Reading a nanobody interface, one variant at a time

The target is a type II toxin-antitoxin system RelE/ParE family toxin from Actinomycetes, or possibly one domain of it, and the binder is a nanobody.

Target sequence: MADVRFDSEPYVVYTELEKRVSSDLLAGIDDALDLLEEDPGDARVRRRSFRDGLWGIPVRDRIDDWLIVWEFHDTMPDAVVIRYLGTDPFA

Starting design: QVQLVESGGGVVQAGGSLRLSCAASGSLDDYDAVAWYRQAPGNVRRLVAAIFVADGGTNYEDSVRGRFTISRDNAENTVSLQMNSLKPEDTAIYYCNVKLIDLDENGYDESWGQGTQVTVSS

Predicted starting complex, target first:
């Protein structure tokens, strides 16, 4: 089990999603975060590789696909950090 | 600030092929993805294909899958788009693009080329 943490800006995006009427997008993001918490080594949370040890999790949406980018925390061995949460700039 | 220069556009008959090339003034290894976009007359600019720098993964628009191939030449520091079985609806200005996720801003940085015209006549 990993401790899932957020950078400030992705956290704001996540909390704004939570304030909206429940959506398939939020459910997909929560499923991805649950997988990441359960096992950061799971291929489903490492679907894209970016520079500097960053991993990407694409999340499908009917309007615009989204992307989660995460990495291992630099000082806490059981923690991961969400570095980006937003529309997928690569879709 | 990288500069991108496209080449290889032109006029071709339907069923023909073209190969676009994008040369970069700086190393493409500094970016997360390199992509081709296109803009047809009266339409918005849309993603055609992307190649991810770290793992070489690719992504294609459905209408070009199987006909177009994006590839990267590390020695030449270029990205190419091989376009086969061209159709009149592929007529557009094609743009090279690079993207880099900006972790400080929960956004991304990008640069565009000036574009190259592809015209497919029936």
């Amino acid at each position: 089990m990993a401790d899932v943490r957020f950078d400030s800006e992705p956290y704001v995006v996540y909390t704004e999603l939570e304030k909206r009427v429940s959506s398939d997008l939020l459910a997909g993001i929560d499923d991805a975060l649950d997988l990441l918490e359960e096992d950061p080594g799971d291929a489903r949370v490492r679907r894209r590789s970016f520079r500097d040890g960053l991993w990407g999790i694409p999340v499908r949406d009917r309007i615009d696909d989204w992307l989660i980018v995460w990495e291992f925390h630099d000082t806490m061995p059981d923690a991961v950090v969400i570095r980006y949460l937003g529309t997928d700039p690569f879709a | 600030q990288v500069q991108l220069v496209e080449s290889g556009g032109g006029v071709v008959q339907a069923g023909g092929s073209l190969r676009l090339s994008c040369a970069a003034s700086g190393s493409l290894d500094d970016y997360d993805a390199v992509a081709w976009y296109r803009q047809a007359p009266g339409n918005v600019r849309r993603l055609v294909a992307a190649i991810f720098v770290a793992d070489g993964g690719t992504n294609y628009e459905d209408s070009v899958r199987g006909r177009f191939t994006i590839s990267r030449d590390n020695a030449e520091n270029t990205v190419s788009l091989q376009m086969n079985s061209l159709k009149p609806e592929d007529t557009a200005i094609y743009y090279c693009n690079v993207k880099l996720i900006d972790l400080d801003e929960n956004g991304y940085d990008e640069s565009w080329g000036q574009g190259t015209q592809v015209t497919v006549s029936s």

All structures and binding changes here are computed predictions, not measurements. Residues are numbered sequentially along each chain, without an antibody numbering scheme.

The starting design uses all three binding loops. In CDR1, D32 forms a salt bridge with target R51, and A33 rests against target F90. In CDR2, F52, A54 and D55 lie along the target strand from R48 to F50. CDR3 spreads from target P89 and F90 across R51 and Y84 to the helix carrying E9 and P10. Every substitution below is in the binder, and each variant is compared with the parent, meaning the best design so far.

1. Binder K99, in CDR3, lies against target P89 and F90. Where does K99V stand relative to the parent? Result: about level in predicted binding, so the parent stays. Valine keeps both contacts. Binder Y37 gains a hydrogen bond to the target P89 backbone and binder L47 reaches F90, while binder D32 leaves F90. These shifts may roughly cancel.

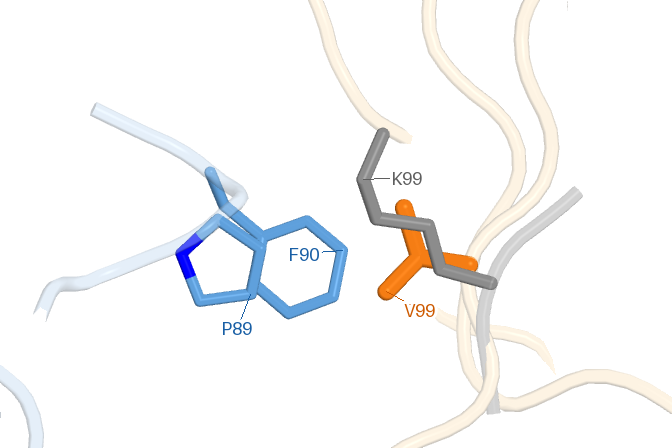
K99V beside target P89 and F90, with the old side chain gray, the new one orange and target residues blue. Throughout, dashed lines are the polar contacts of just the one model drawn; the description keeps to bonds found in a majority of the models.

2. In CDR3, N106 touches target E9, P10 and Y84 and hydrogen-bonds to the target L85 backbone, while G107 grazes Y84. Does N106F+G107S cost any binding? Result: yes, the model predicts a loss. Phenylalanine adds target V13 but cannot make the hydrogen bond, and both S107 and binder I101 lose touch with Y84. The missing bond is a plausible cause, though the pair leaves that uncertain.

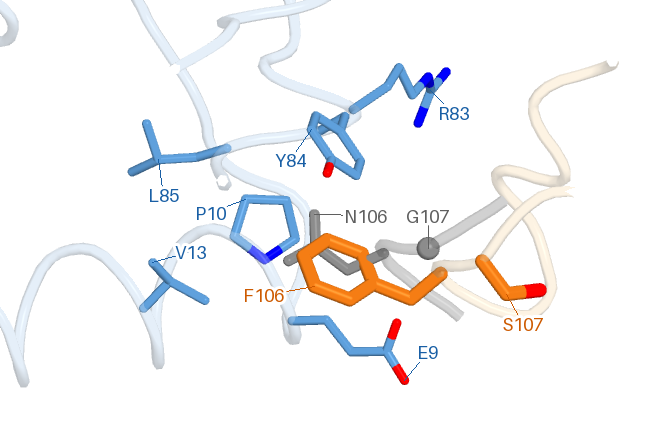
N106F+G107S among target E9, P10, V13, Y84 and L85.

3. L103, in CDR3, rests against target L54 and R83. How does L103N affect the binder? Result: it probably underperforms the parent. Asparagine keeps R83 but loses L54, and binder D32 gains a hydrogen bond to the target R51 backbone. A polar amide is likely a poor partner for the target's leucine.

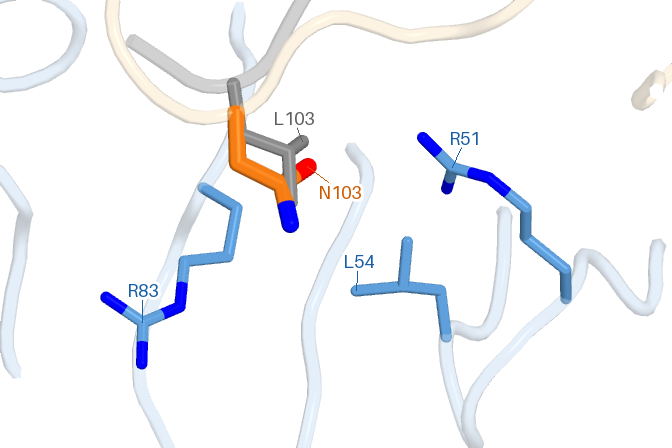
L103N near target R51, L54 and R83.

4. L100, also in CDR3, touches target R51. Where does L100R place the design? Result: ahead in predicted binding, and it becomes the parent. Arginine still lies against R51. Binder D32 gains a hydrogen bond to the R51 backbone, and binder I101 trades target F50 for V69. Two positive side chains are no obvious match, so the benefit may come from how the neighbors settle.

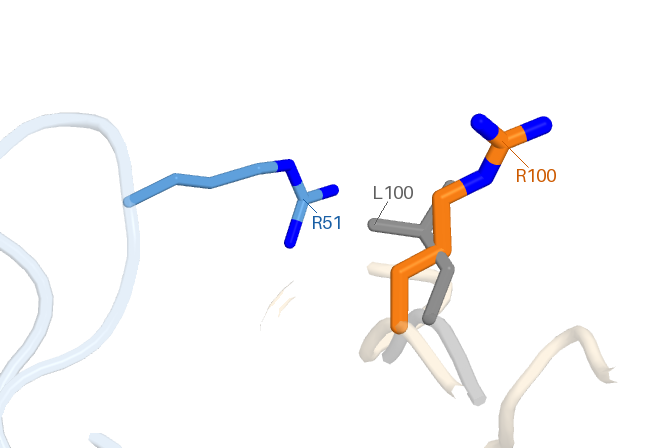
L100R beside target R51.

5. With R100 in place, binder K99 still touches target P89 and F90. Is there a price for K99V now? Result: yes, computed binding falls. Valine holds only F90. Binder Y37 and L47 make the same gains as in variant 1, but both D32 and I101 of the binder leave F90. The shorter side chain seems to be tolerated only in some surroundings.

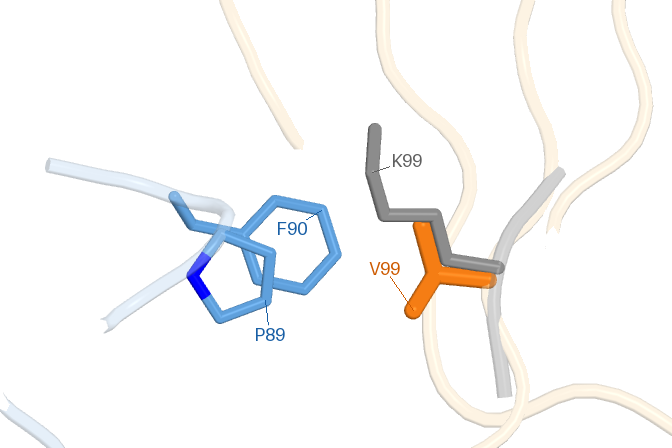
K99V with target P89 and F90.

6. Binder G107 makes only a glancing contact with target Y84. How does G107S perform alone? Result: it probably matches the parent, which stays. Serine also just brushes Y84, and binder I101 loses target V69. A small side chain seems to fit here, which points to N106F as the likelier problem in variant 2, although the parent was different then.

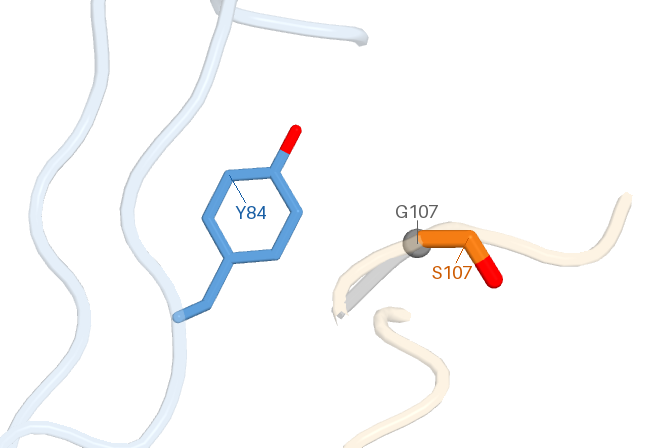
G107S beside target Y84.

7. Binder K99 spans target P89 and F90. Where does K99A stand? Result: far behind the parent in the prediction. Alanine touches only F90, while binder D32 loses F90 and binder R100 loses target R51. Binder Y37 bonds to the P89 backbone and binder L47 meets target A91, evidently without making up the difference. A methyl group probably cannot fill the space that lysine's long carbon chain occupies.

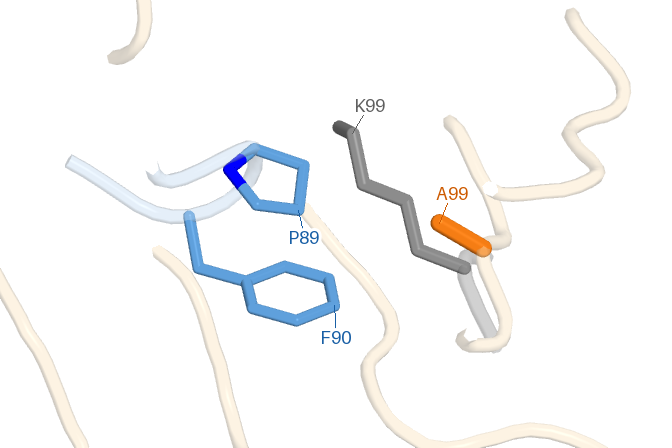
K99A next to target P89 and F90.

8. Y108, in CDR3, leans on target P89. Does Y108I give up any binding? Result: yes, the modelled binding weakens. Isoleucine keeps P89 and adds target Y84, and binder I101 regains target F50, so the contacts do not explain the loss. A flat aromatic ring may simply fit against proline better than a branched chain does.

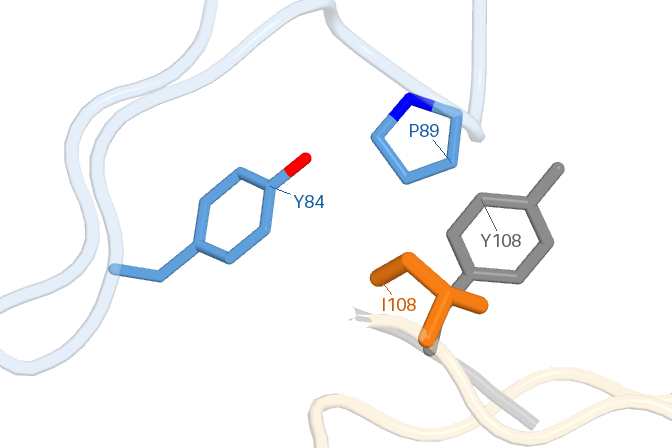
Y108I with target Y84 and P89.

9. D55, in CDR2, touches target S49. What does D55Q do to the binder? Result: it probably falls far short of the parent. The model cannot place this variant reliably, so there are no new contacts to interpret. Glutamine is longer and neutral, and losing a negative charge near target R48 may matter.

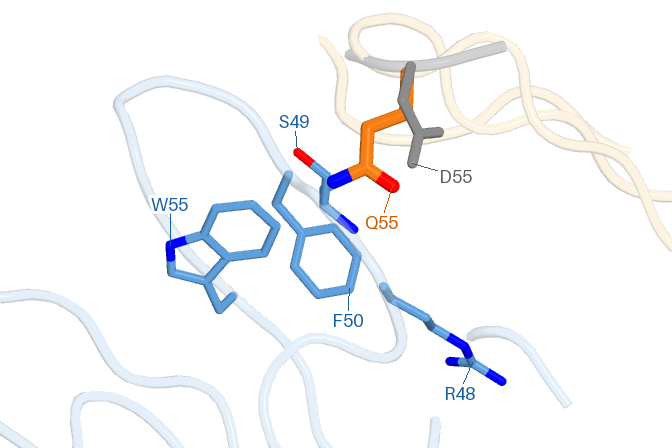
D55Q laid onto the parent's pose, near target R48, S49, F50 and W55.

10. In CDR3, L103 contacts target L54 and R83, and E105 skims target E9. How does L103V+E105R rank? Result: ahead in predicted binding, so both substitutions carry forward. Valine keeps L54 and R83, and R105 still only skims E9. Unlike asparagine, valine preserves the nonpolar contact, while arginine may relieve repulsion between the glutamates. Neither can be credited separately.

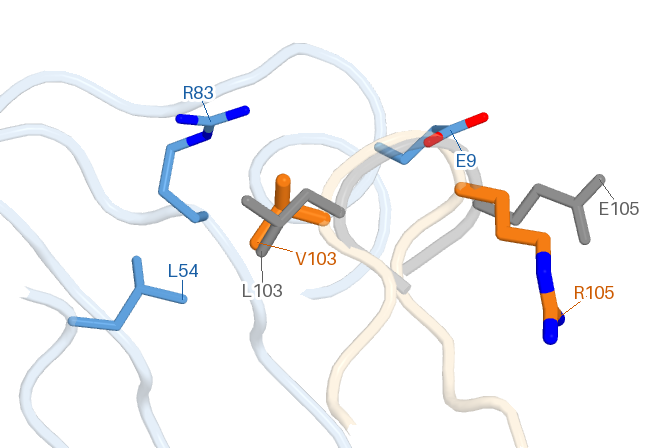
L103V+E105R with target E9, L54 and R83.

11. I101, in CDR3, sits against target V69, Y84 and F90, and its backbone hydrogen-bonds to target R51. Does I101D cost binding? Result: yes, the predicted loss is large, and no dependable bound arrangement emerges. Aspartate would put a charge among nonpolar and aromatic side chains, probably giving up water with little in return.

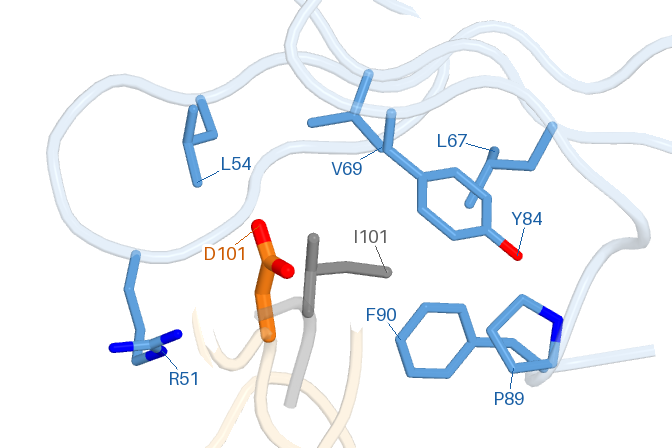
I101D laid onto the parent's pose, among target R51, L54, L67, V69, Y84, P89 and F90.

12. Binder A54, in CDR2, touches target S49 and F50. How does A54Y compare? Result: it probably outperforms the parent, and takes its place. Tyrosine keeps both contacts and extends to target R51. Next door, binder D55 now lies against target R48, forms a salt bridge with it, and exchanges its simple contact with S49 for a hydrogen bond to that residue's backbone. The ring likely helps both by covering more of the strand and by positioning D55.

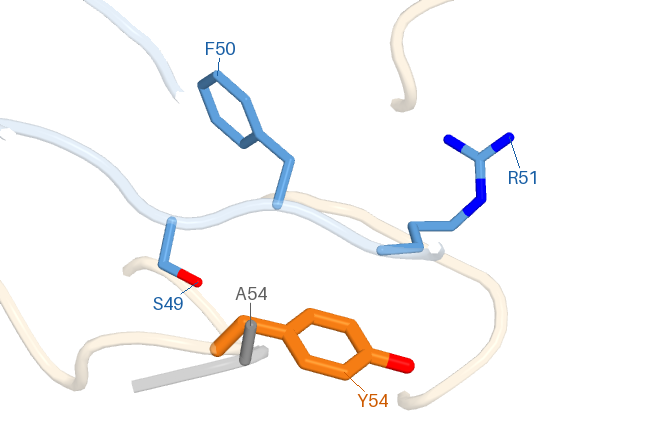
A54Y along target S49, F50 and R51.

13. Y31, in CDR1, grazes target R51, and binder Y54 covers target S49 to R51. Where does Y31F+Y54A stand? Result: behind the parent in computed binding. F31 still grazes R51, but alanine no longer reaches it, and binder D55 loses its salt bridge and hydrogen bond. This mirrors variant 12, so removing the ring at 54 probably accounts for the drop, with the effect of Y31F unresolved.

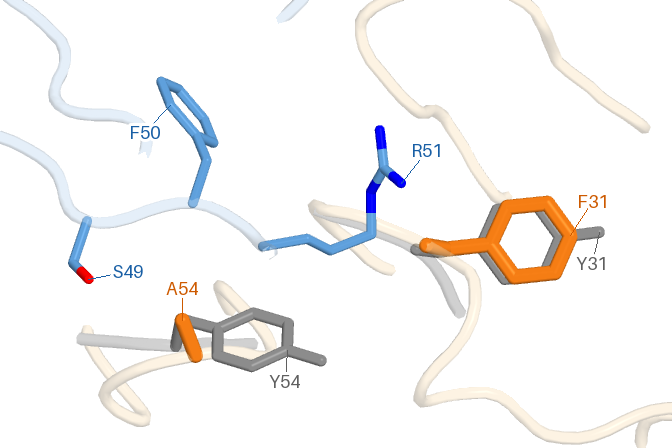
Y31F+Y54A near target S49, F50 and R51.

14. Binder Y31 and G57, the latter in CDR2, lightly touch target R51 and R48 respectively. Is any binding lost with Y31R+G57P? Result: yes, a great deal in the model. Neither new residue keeps a stable contact. Binder D32 loses its hydrogen bond to the R51 backbone, and binder D55 parts from R48. Arginine may be repelled by R51, or proline may distort CDR2, and the pair cannot tell us which.

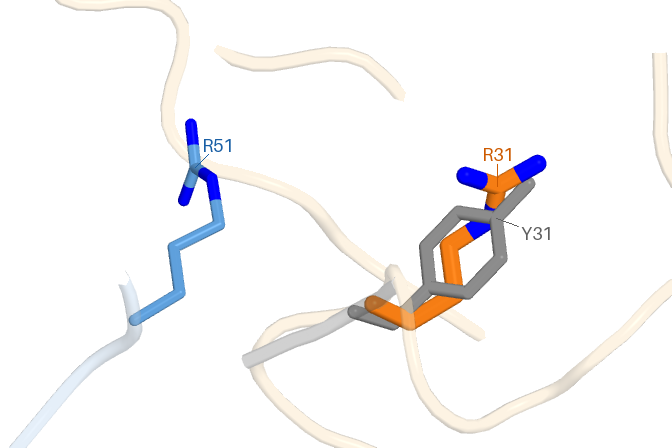
Y31R, one of the two substitutions, beside target R51.

15. The parent now carries V103, R105 and Y54, and its K99 still meets target P89 and F90. How does K99A fare here? Result: it probably underperforms by a wide margin. Alanine again keeps F90 and loses P89, this time with no other contacts changing. That supports the idea that lysine's reach matters in itself.

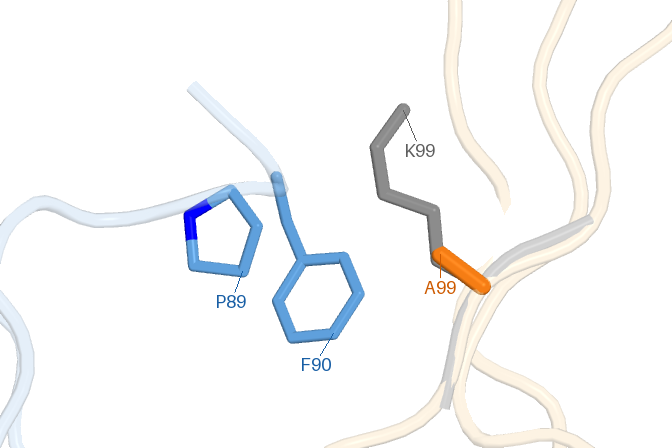
K99A with target P89 and F90.

16. Binder G107 lies at the fringe of target Y84. Where does G107P leave the design? Result: far behind the parent in predicted binding. Proline sits more firmly against Y84, but binder I101 loses Y84 and its backbone bond to target R51, and binder D32 loses its salt bridge. I101 shifts to target F50 and L54, and the backbone of binder D30 bonds to R51. Since serine was tolerated, proline's rigid backbone probably forces CDR3 into a less suitable shape.

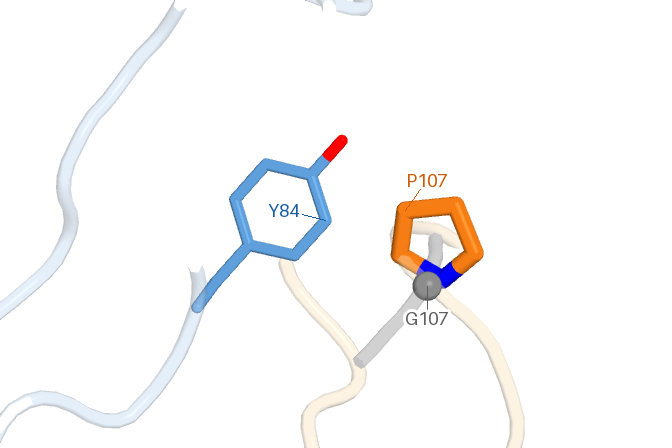
G107P beside target Y84.

17. Binder Y54 contacts target S49, F50 and R51, and binder K99 contacts target P89 and F90. Does Y54V+K99A carry a cost? Result: yes, predicted binding declines. Valine keeps tyrosine's partners, yet binder D55 loses its bonds to target R48 and S49. Alanine loses P89, which binder I101 now touches and binder Y37 hydrogen-bonds through the backbone. Those additions may explain why the drop is milder than with K99A alone, so Y54V's own effect is unclear.

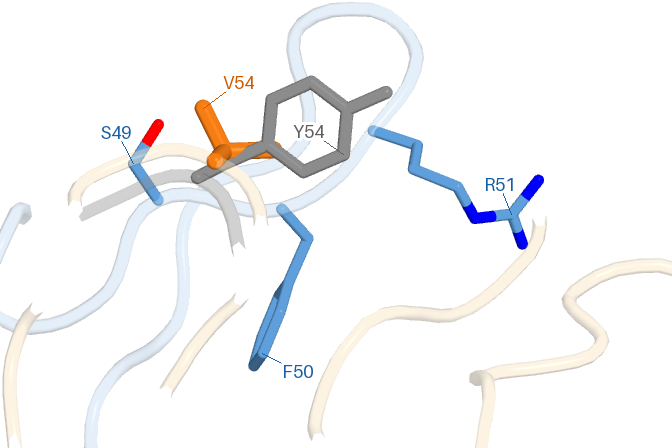
Y54V, one of the two substitutions, along target S49, F50 and R51.

18. D30, in CDR1, brushes target R51, while binder D55 pairs with target R48 and bonds to the S49 backbone. What is the effect of D30A+D55R? Result: it probably performs far below the parent. A30 still brushes R51. R55 hydrogen-bonds to target S49 and the R46 backbone, but the salt bridge is gone. Both substitutions remove negative charge near target arginines, a likely reason that also fits D55Q.

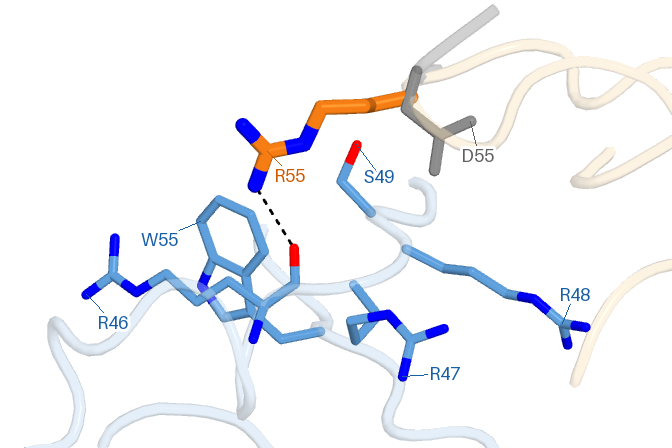
D55R, one of the two substitutions, near target R46, R47, R48, S49 and W55.

19. In CDR2, F52 lies against target R48, F50 and F90, and Y54 against target S49 to R51. Where does F52L+Y54N stand? Result: far behind the parent in modelled binding. Leucine retains only R48. Asparagine hydrogen-bonds to S49 and the F50 backbone but misses R51, and binder D55 loses its salt bridge. The new polar bonds probably cannot replace the aromatic surface, though the two substitutions' shares are unknown.

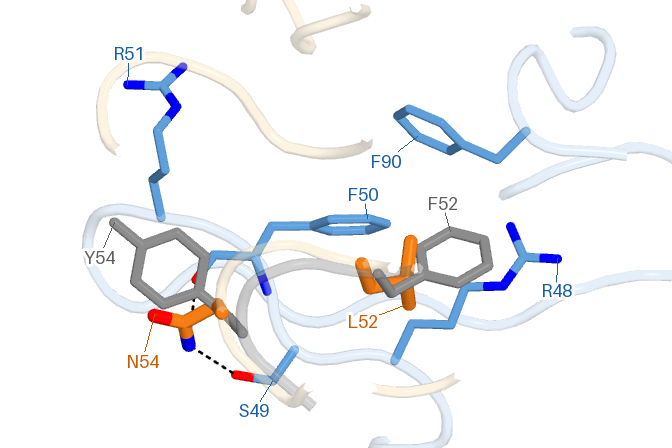
F52L+Y54N with target R48, S49, F50, R51 and F90.

The best design overall is variant 12, which carries A54Y+L100R+L103V+E105R. It is predicted to bind far better than the starting design, and its modelled interface is a confident one.

Final design: QVQLVESGGGVVQAGGSLRLSCAASGSLDDYDAVAWYRQAPGNVRRLVAAIFVYDGGTNYEDSVRGRFTISRDNAENTVSLQMNSLKPEDTAIYYCNVKRIDVDRNGYDESWGQGTQVTVSS

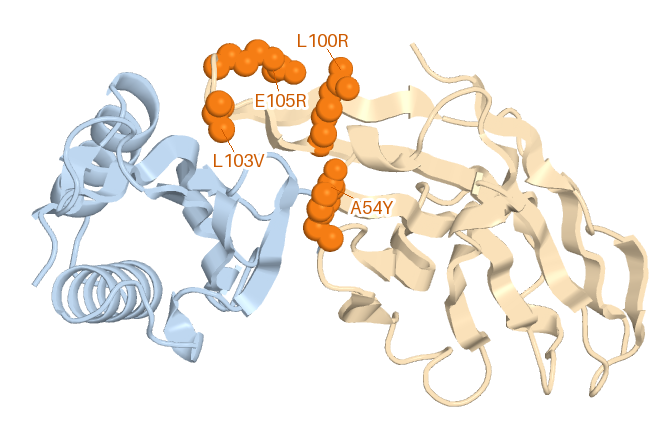
The final complex, with the target pale blue, the binder pale orange and the side chains that differ from the start as orange spheres.

What does this target want from a binder? Along its R48 to R51 strand, the predictions favor acidic and aromatic partners: binder D32 and D55 to pair with the arginines, F52 to reach target F50 and F90, and tyrosine at 54 to cover the strand and apparently steady D55.

Around target V69, Y84, P89 and F90, they favor carbon-rich side chains with enough reach, namely binder K99, I101 and Y108. Binder position 103 does best nonpolar against target L54, and N106 appears worth keeping for its bond to the target L85 backbone. Arginine is favored at binder position 100, as is R105 together with V103.

The predictions argue against shortening binder K99, burying a charge at 101, removing the acid at 55 or putting proline at 107, where glycine or serine fits. They also warn against judging a substitution by its added contacts alone, since several variants gain partners and still score as weaker binders in the model.